User: The target is the PH domain of human TBC1 domain family member 2B: PARLCGYLQKLSGKGPLRGYRSRWFVFDARRCYLYYFKSPQDALPLGHLDIADACFSYQGPDEAAEPGTEPPAHFQVHSAGAVTVLKAPNRQLMTYWLQELQQKRW
The starting antibody Fv is: VH: EVQLVQSGAEVKKPGASVKVSCKASGYTFTDYSMHWVRQAPGQGLEWIGGIIFFFERKIYRRKFQGRVTMTADTSTSTVYMELSSLRSEDTAVYYCARNDITYFDYWGQGTLVTVSS VL: DVQVTQSPSSLSASVGDRVTITCRSSQSLLNDDGKNLLSWYLHKPGKAPQLLIYEASKRASGVPDRFSGSGSGTDFTLTISSLQPEDFATYYCMQGASAPPTFGQGTKVEIK

Modelled complex:
Amino acid sequence: PARLCGYLQKLSGKGPLRGYRSRWFVFDARRCYLYYFKSPQDALPLGHLDIADACFSYQGPDEAAEPGTEPPAHFQVHSAGAVTVLKAPNRQLMTYWLQELQQKRW
Amino acid sequence: EVQLVQSGAEVKKPGASVKVSCKASGYTFTDYSMHWVRQAPGQGLEWIGGIIFFFERKIYRRKFQGRVTMTADTSTSTVYMELSSLRSEDTAVYYCARNDITYFDYWGQGTLVTVSS
Amino acid sequence: DVQVTQSPSSLSASVGDRVTITCRSSQSLLNDDGKNLLSWYLHKPGKAPQLLIYEASKRASGVPDRFSGSGSGTDFTLTISSLQPEDFATYYCMQGASAPPTFGQGTKVEIK
């Protein structure tokens, strides 16, 4: 069966070492946890995001300043007093993730 | 109360196979992944592999690849580990362990497998 | 594989003593969110291992206050503030940051 999973880039680290790293995300709708792993081959997650009461923010498509530029593909997950920045491979996949996370948590 | 109850001790000859069971109760079985860890005499703990139910995946440590098979019966909330082509160094206590995110929060009582001529 | 090395391999102590055990990892166990993916387990022969500490410093449910964990990155410590008779056991650290998960070789705490 199709599960909500895939690679997203996760903004991580501190100070000058802060940067995007590729992580394998898997959503478990029953626990409402978005797990992330180093790869699909890893047996244990690196961590999770609690989606049940999460708020999402992202830049709208009309906020692009220049014609011909692609809209941003990153979004923020606000949960448990923390903000996690995720970046999809493109805007379409970002929108898909946002729709699926909000739909499936119910 | 979370409980993991394993099958009893086994004595096997080299070259045989063993299948150990672990019956889970007290929680929603498929919400957590289940793993197997062993301890040979005088040795520390060694992770063997696990089943991740919500992702429908089985992951085995490389040294056991080809000799270990992990299966589950969700109707009885039971996990099985089968280890084939047994050698004397496979003599160990085998534990099932439930994973909660990055650690193992509940463990079975252990199953002694003895491999001897 | 990430190596985790415990020190000491064994120690002798009396009831009431403060006991410290160290765990050193060959790589940093600090994840992207600032959490250290190290856990501590207590194990007695013939019994199931028991989780004591997760994320380096968080006490598992039902674990007494005398157990505490500290450290970050590559160096971690389990402290038992006042050793009790039921605490004589072997203690293991485990890293969960990189596949495969790996355990320290164990520290046996014995009665003096």
């Amino acid at each position: 069966p199709a599960r909500l999973c895939g690679y997203l880039q996760k903004l991580s680290g501190k100070g000058p070492l802060r940067g995007y790293r590729s992580r394998w995300f898997v959503f478990d709708a029953r626990r409402c946890y978005l797990y992330y792993f180093k790869s699909p081959q890893d047996a244990l997650p690196l961590g999770h995001l609690d989606i049940a009461d999460a708020c999402f923010s992202y830049q709208g498509p009309d906020e692009a300043a220049e014609p011909g530029t692609e809209p941003p593909a990153h979004f923020q997950v606000h949960s448990a007093g923390a903000v996690t920045v995720l970046k999809a491979p493109n805007r379409q996949l970002m929108t898909y993730w946002l729709q699926e996370l909000q739909q499936k948590r119910w | 109360e979370v409980q993991l109850v394993q099958s009893g001790a086994e004595v096997k000859k080299p070259g045989a196979s063993v299948k150990v069971s672990c019956k889970a109760s007290g929680y929603t079985f498929t919400d957590y992944s289940m793993h197997w860890v062993r301890q040979a005499p005088g040795q520390g703990l060694e992770w063997i592999g696990g089943i991740i139910f919500f992702f429908e995946r089985k992951i085995y440590r490389r040294k056991f690849q080809g000799r270990v098979t992990m299966t589950a019966d969700t109707s009885t909330s039971t996990v099985y580990m089968e280890l084939s082509s047994l050698r004397s160094e496979d003599t160990a206590v085998y534990y099932c362990a439930r994973n909660d995110i990055t650690y193992f929060d509940y463990w079975g009582q252990g199953t002694l497998v003895t491999v001897s001529s | 594989d990430v190596q985790v090395t415990q020190s000491p391999s064994s120690l002798s102590a009396s009831v009431g003593d403060r006991v410290t055990i160290t765990c050193r990892s060959s790589q940093s166990l600090l994840n992207d969110d600032g959490k250290n993916l190290l856990s501590w387990y207590l194990h007695k022969p013939g019994k199931a291992p028991q989780l004591l500490i997760y994320e380096a410093s968080k006490r598992a449910s039902g674990v007494p206050d005398r157990f505490s964990g500290s450290g970050s990155g590559t160096d971690f410590t389990l402290t038992i503030s006042s050793l009790q008779p039921e605490d004589f056991a072997t203690y293991y650290c485990m890293q969960g940051a990189s596949a495969p998960p790996t355990f320290g070789q164990g520290t046996k705490v014995e009665i003096k």
How does it sit?

Advisor: Structures and binding outcomes here are all computed predictions, not measurements. Numbering is sequential along each chain. HC and LC mark the antibody's heavy and light chains, and unprefixed residues are the target's.

HC F54 lies against V26, D28 and Y35, while both chains surround A43 and L44. Salt bridges join HC D31 to R30, HC D100 to R31, LC D32 to R23 and LC D33 to K10.

User: Does HC I101Y leave binding unchanged?

Advisor: No, predicted binding falls sharply. The isoleucine fits against Y35, P45, G47 and H48, whereas the variant cannot be placed reliably. Tyrosine may be too bulky here.

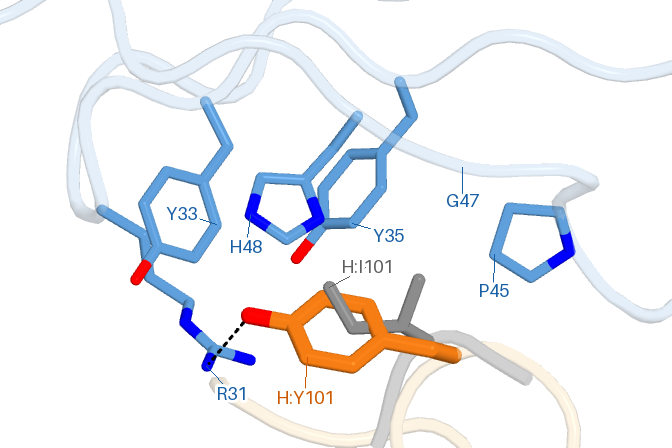
HC I101Y near Y35 and H48, with the old side chain gray, the new orange and target residues blue. Each close-up shows one of several predicted models, with close polar atoms joined by dashes; the text follows the consensus of the predictions, so the two can differ.

User: Any binding penalty from LC D33W?

Advisor: Yes, a large predicted one. The aspartate pairs with K10 and hydrogen-bonds to Y36. The variant's pose is uncertain, but tryptophan cannot supply that negative charge.

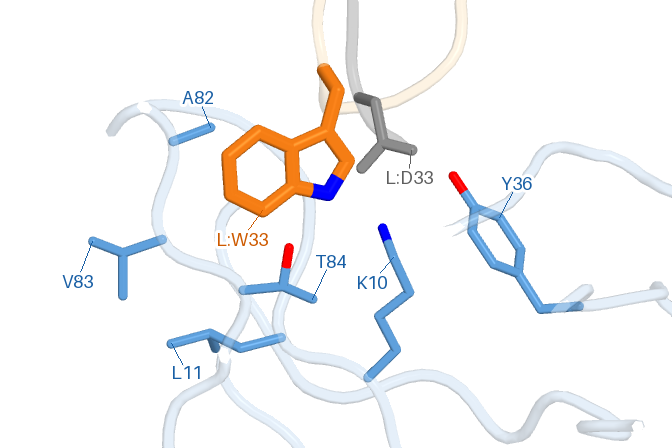
LC D33W, overlaid on the earlier pose, near K10 and Y36.

User: Which binds more tightly, HC I52K+R57S or the start?

Advisor: The start is predicted to. Its HC I52 touches A43 and its HC R57 rests on P40. The variant has no dependable pose, and neither mutation can be blamed alone.

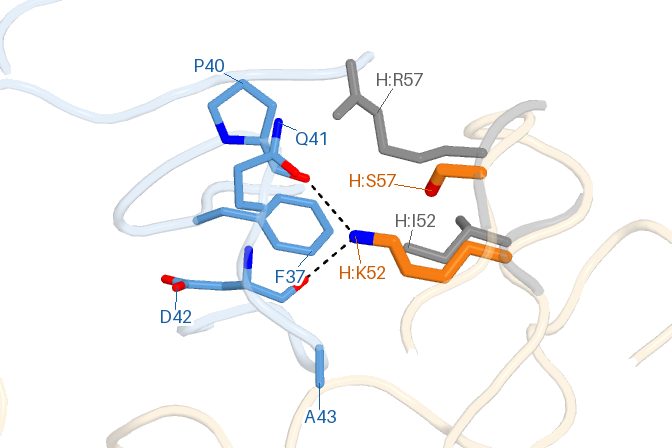
HC I52K+R57S near P40 and A43.

User: Does LC D32Q leave binding as it is?

Advisor: No, computed binding drops. The aspartate touches S12 and pairs with R23. Losing its charge probably matters, though the variant's placement is unresolved.

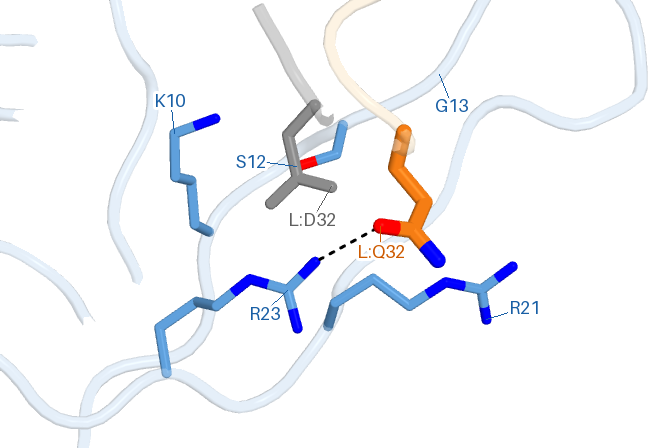
LC D32Q near S12 and R23.

User: Any penalty from HC F55A?

Advisor: None; it is a predicted gain, and this becomes the current lead. Phenylalanine contacts C5, W24 and V26, while alanine keeps only V26. Elsewhere, HC I52 reaches F37 and backbone hydrogen bonds link HC D31 to R31 and LC A97 to K38, though HC I101 leaves P45. Removing the ring may let the antibody settle better.

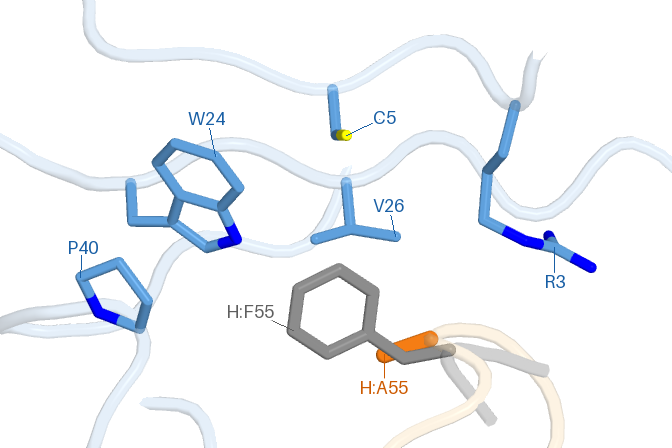
HC F55A near C5, W24 and V26.

User: Which binds more tightly, HC Y32E+I101L or the current lead?

Advisor: The lead, by a wide predicted margin. Glutamate replaces packing against R31 with a salt bridge, but HC D100 loses its bonds to R31 and Y35, suggesting the acids compete. Leucine keeps G47 and trades Y35 for H48. Either mutation could be responsible.

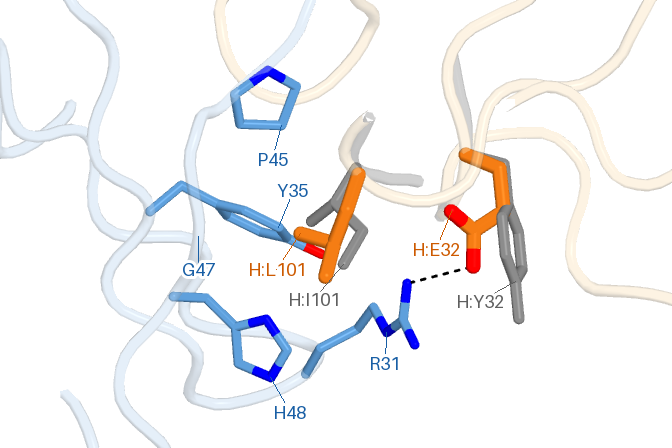
HC Y32E+I101L near R31, Y35 and H48.

User: Does HC T102V leave binding unchanged?

Advisor: Yes, predicted binding is about level, so the lead stays. Valine, shaped much like threonine, keeps the L46 contact. A new hydrogen bond between its backbone and that of P45 brings no clear benefit.

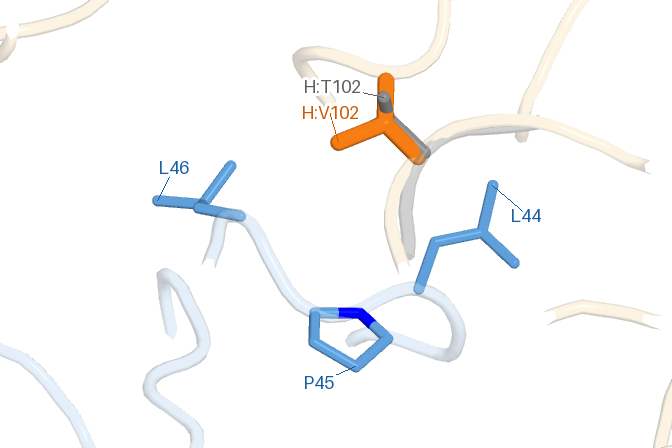
HC T102V near P45 and L46.

User: Is there a cost to HC R57F?

Advisor: Yes, a steep one in modelled binding. Arginine lies against P40 and hydrogen-bonds to its backbone. Phenylalanine cannot make that bond and only grazes P40 and D42. The bridge from HC D31 to R30 also disappears.

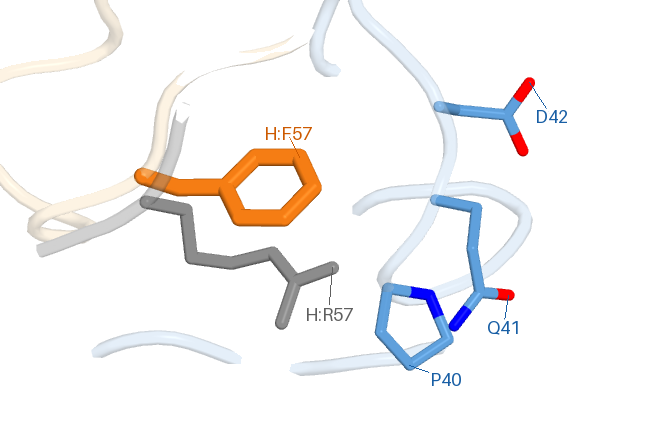
HC R57F near P40 and D42.

User: Compare HC Y32A+A55S with the current lead: which holds tighter?

Advisor: Predictions strongly favor the lead. Trimming the tyrosine removes its contact with R31, while serine keeps alanine's contact with V26. The missing ring is a plausible cause, but this step does not isolate it.

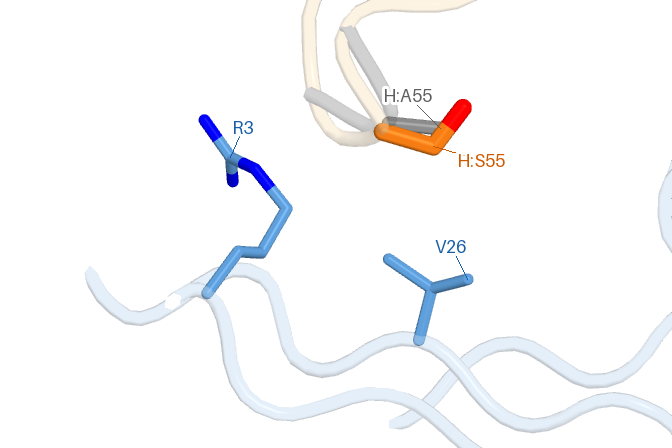
HC A55S near R3 and V26.

User: Does binding stay the same with LC M94I?

Advisor: Yes, roughly, as modelled, and the mutation is not kept. Methionine only brushes L44 and isoleucine makes no lasting target contact, so little seems at stake.

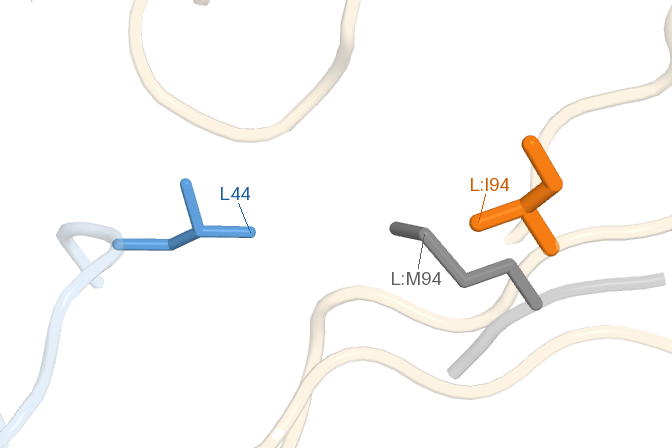
LC M94I near L44.

User: Any penalty from HC F54Y+F104Y?

Advisor: None is predicted, and no bonus either, so the lead stands. HC Y54 keeps D28, Y35, F37 and the backbone bond with R3, but loses V26. HC Y104 eases away from L44. Gains elsewhere, including a bridge from LC D32 to K10, may offset the losses.

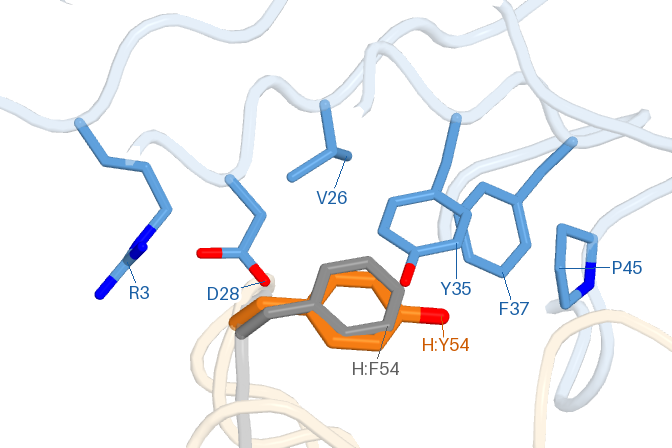
HC F54Y near V26, D28, Y35 and F37.

User: Which binds more tightly, HC D100M or the current lead?

Advisor: The lead is expected to. Methionine lies against Y33 and Y35 but gives up aspartate's salt bridge to R31 and hydrogen bond to Y35. Nonpolar contact seems a poor substitute.

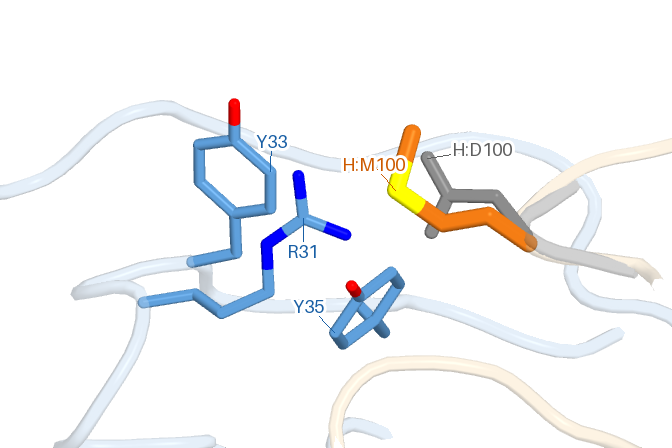
HC D100M near R31, Y33 and Y35.

User: Does LC D33Q+G96R leave binding unchanged?

Advisor: No, predicted binding drops steeply. The pair removes the charge facing K10 and puts a long side chain where glycine skims L44. Both could hurt, but there is no reliable pose to show how.

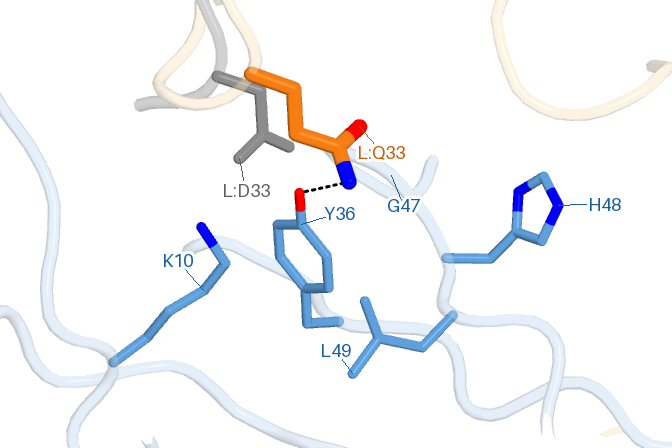
LC D33Q near K10 and Y36.

User: Any penalty from LC G96R+A99Y?

Advisor: Yes, a large computed one. In the lead, the glycine sits by L44 and the alanine meets D42 through packing and a backbone hydrogen bond. Two bulky replacements may crowd this loop, although the variant's geometry is uncertain.

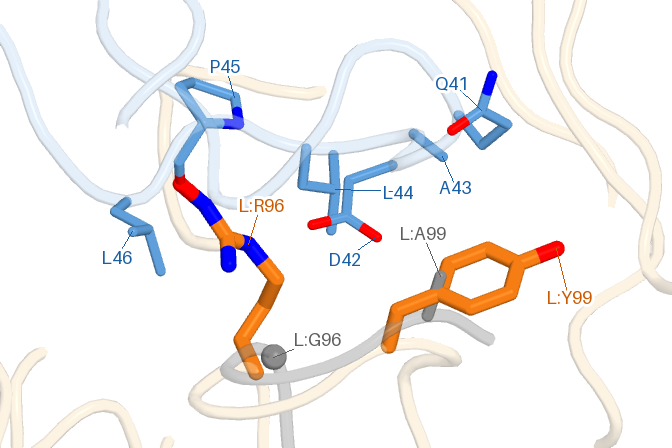
LC G96R+A99Y near D42 and L44.

User: Between HC E56D+T102N and the current lead, which binds more tightly?

Advisor: The variant is predicted to, and it becomes the lead. The shorter acid still touches R3 but loses its salt bridge. Asparagine exchanges threonine's L46 contact for a hydrogen bond to the P45 backbone. HC F53 also gains a backbone bond with R3, and HC I101 reaches Y33 and H48. The credit belongs to the pair.

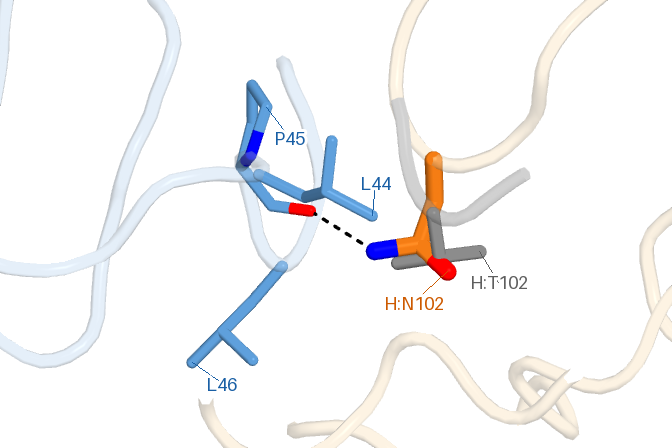
HC T102N near P45 and L46.

User: Does LC A99N leave binding unchanged?

Advisor: No, predicted binding rises, and the mutation joins the lead. Asparagine keeps alanine's D42 contact and adds a hydrogen bond to the A43 backbone. That plausibly outweighs HC I101 slipping off Y33 and Y35.

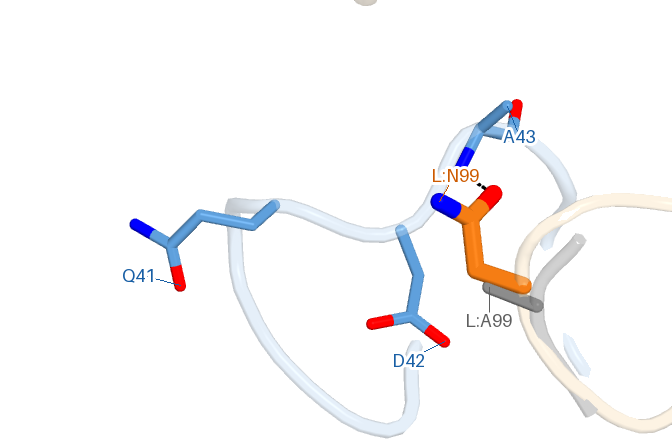
LC A99N near D42 and A43.

User: Any penalty from LC D33R?

Advisor: Yes, modelled binding weakens. The K10 salt bridge and Y36 hydrogen bond give way to glancing contacts. Every variant that replaces this aspartate fares worse, suggesting K10 needs an acidic partner here.

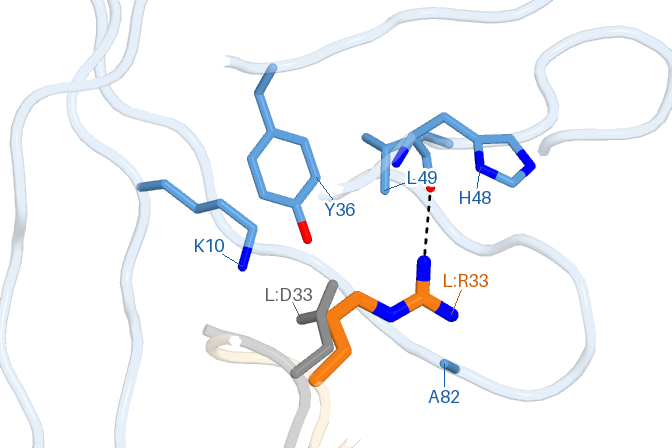
LC D33R near K10, Y36 and H48.

User: Which binds more tightly, LC G96R on its own or the current lead?

Advisor: The lead, by far, in the prediction. Where glycine hardly meets L44, arginine presses against it and hydrogen-bonds to the L44 and P45 backbones. However, HC N102 loses its bond to P45 and LC N31 its bond to L46, so arginine may displace better-placed partners.

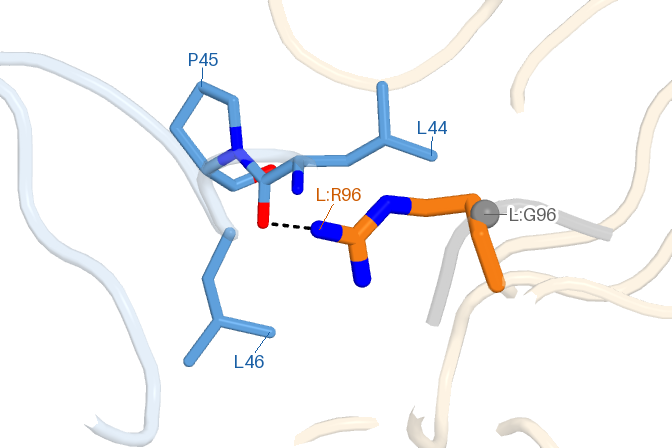
LC G96R near L44, P45 and L46.

User: Which design is best overall?

Advisor: The one carrying HC F55A+E56D+T102N and LC A99N, predicted to bind far better than the start: VH: EVQLVQSGAEVKKPGASVKVSCKASGYTFTDYSMHWVRQAPGQGLEWIGGIIFFADRKIYRRKFQGRVTMTADTSTSTVYMELSSLRSEDTAVYYCARNDINYFDYWGQGTLVTVSS VL: DVQVTQSPSSLSASVGDRVTITCRSSQSLLNDDGKNLLSWYLHKPGKAPQLLIYEASKRASGVPDRFSGSGSGTDFTLTISSLQPEDFATYYCMQGASNPPTFGQGTKVEIK

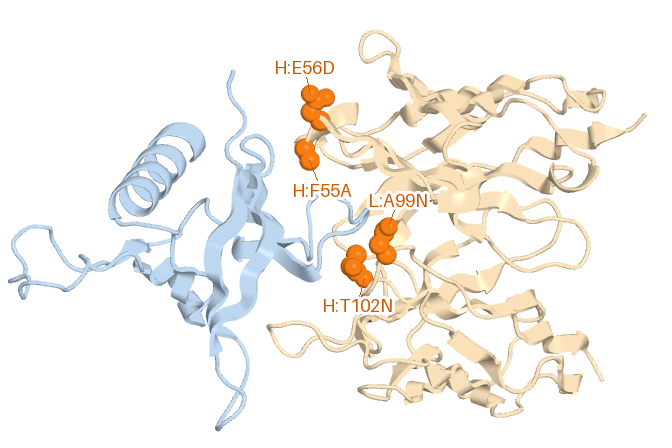
The final complex, with the target pale blue, the antibody pale orange and the changed side chains as orange spheres.

User: What does this target want from a binder?

Advisor: The predictions favor acids facing its basic residues: HC D31 at R30, HC D100 at R31, LC D32 at K10 and R23, and LC D33 at K10. For packing, they favor an aromatic ring at HC 54 against Y35 and F37, isoleucine at HC 101, and possibly tyrosine at HC 32. Along the target's backbone, they favor hydrogen-bond donors: HC R57 at P40, LC N99 at A43, and HC N102 at P45, the last assessed only together with HC D56.

They also favor keeping HC 55 and LC 96 small. Avoid bulk there, tyrosine at HC 101, and removing the acids that face K10, R23 and R31. Extra contacts from one side chain need not improve predicted binding when its neighbors lose theirs.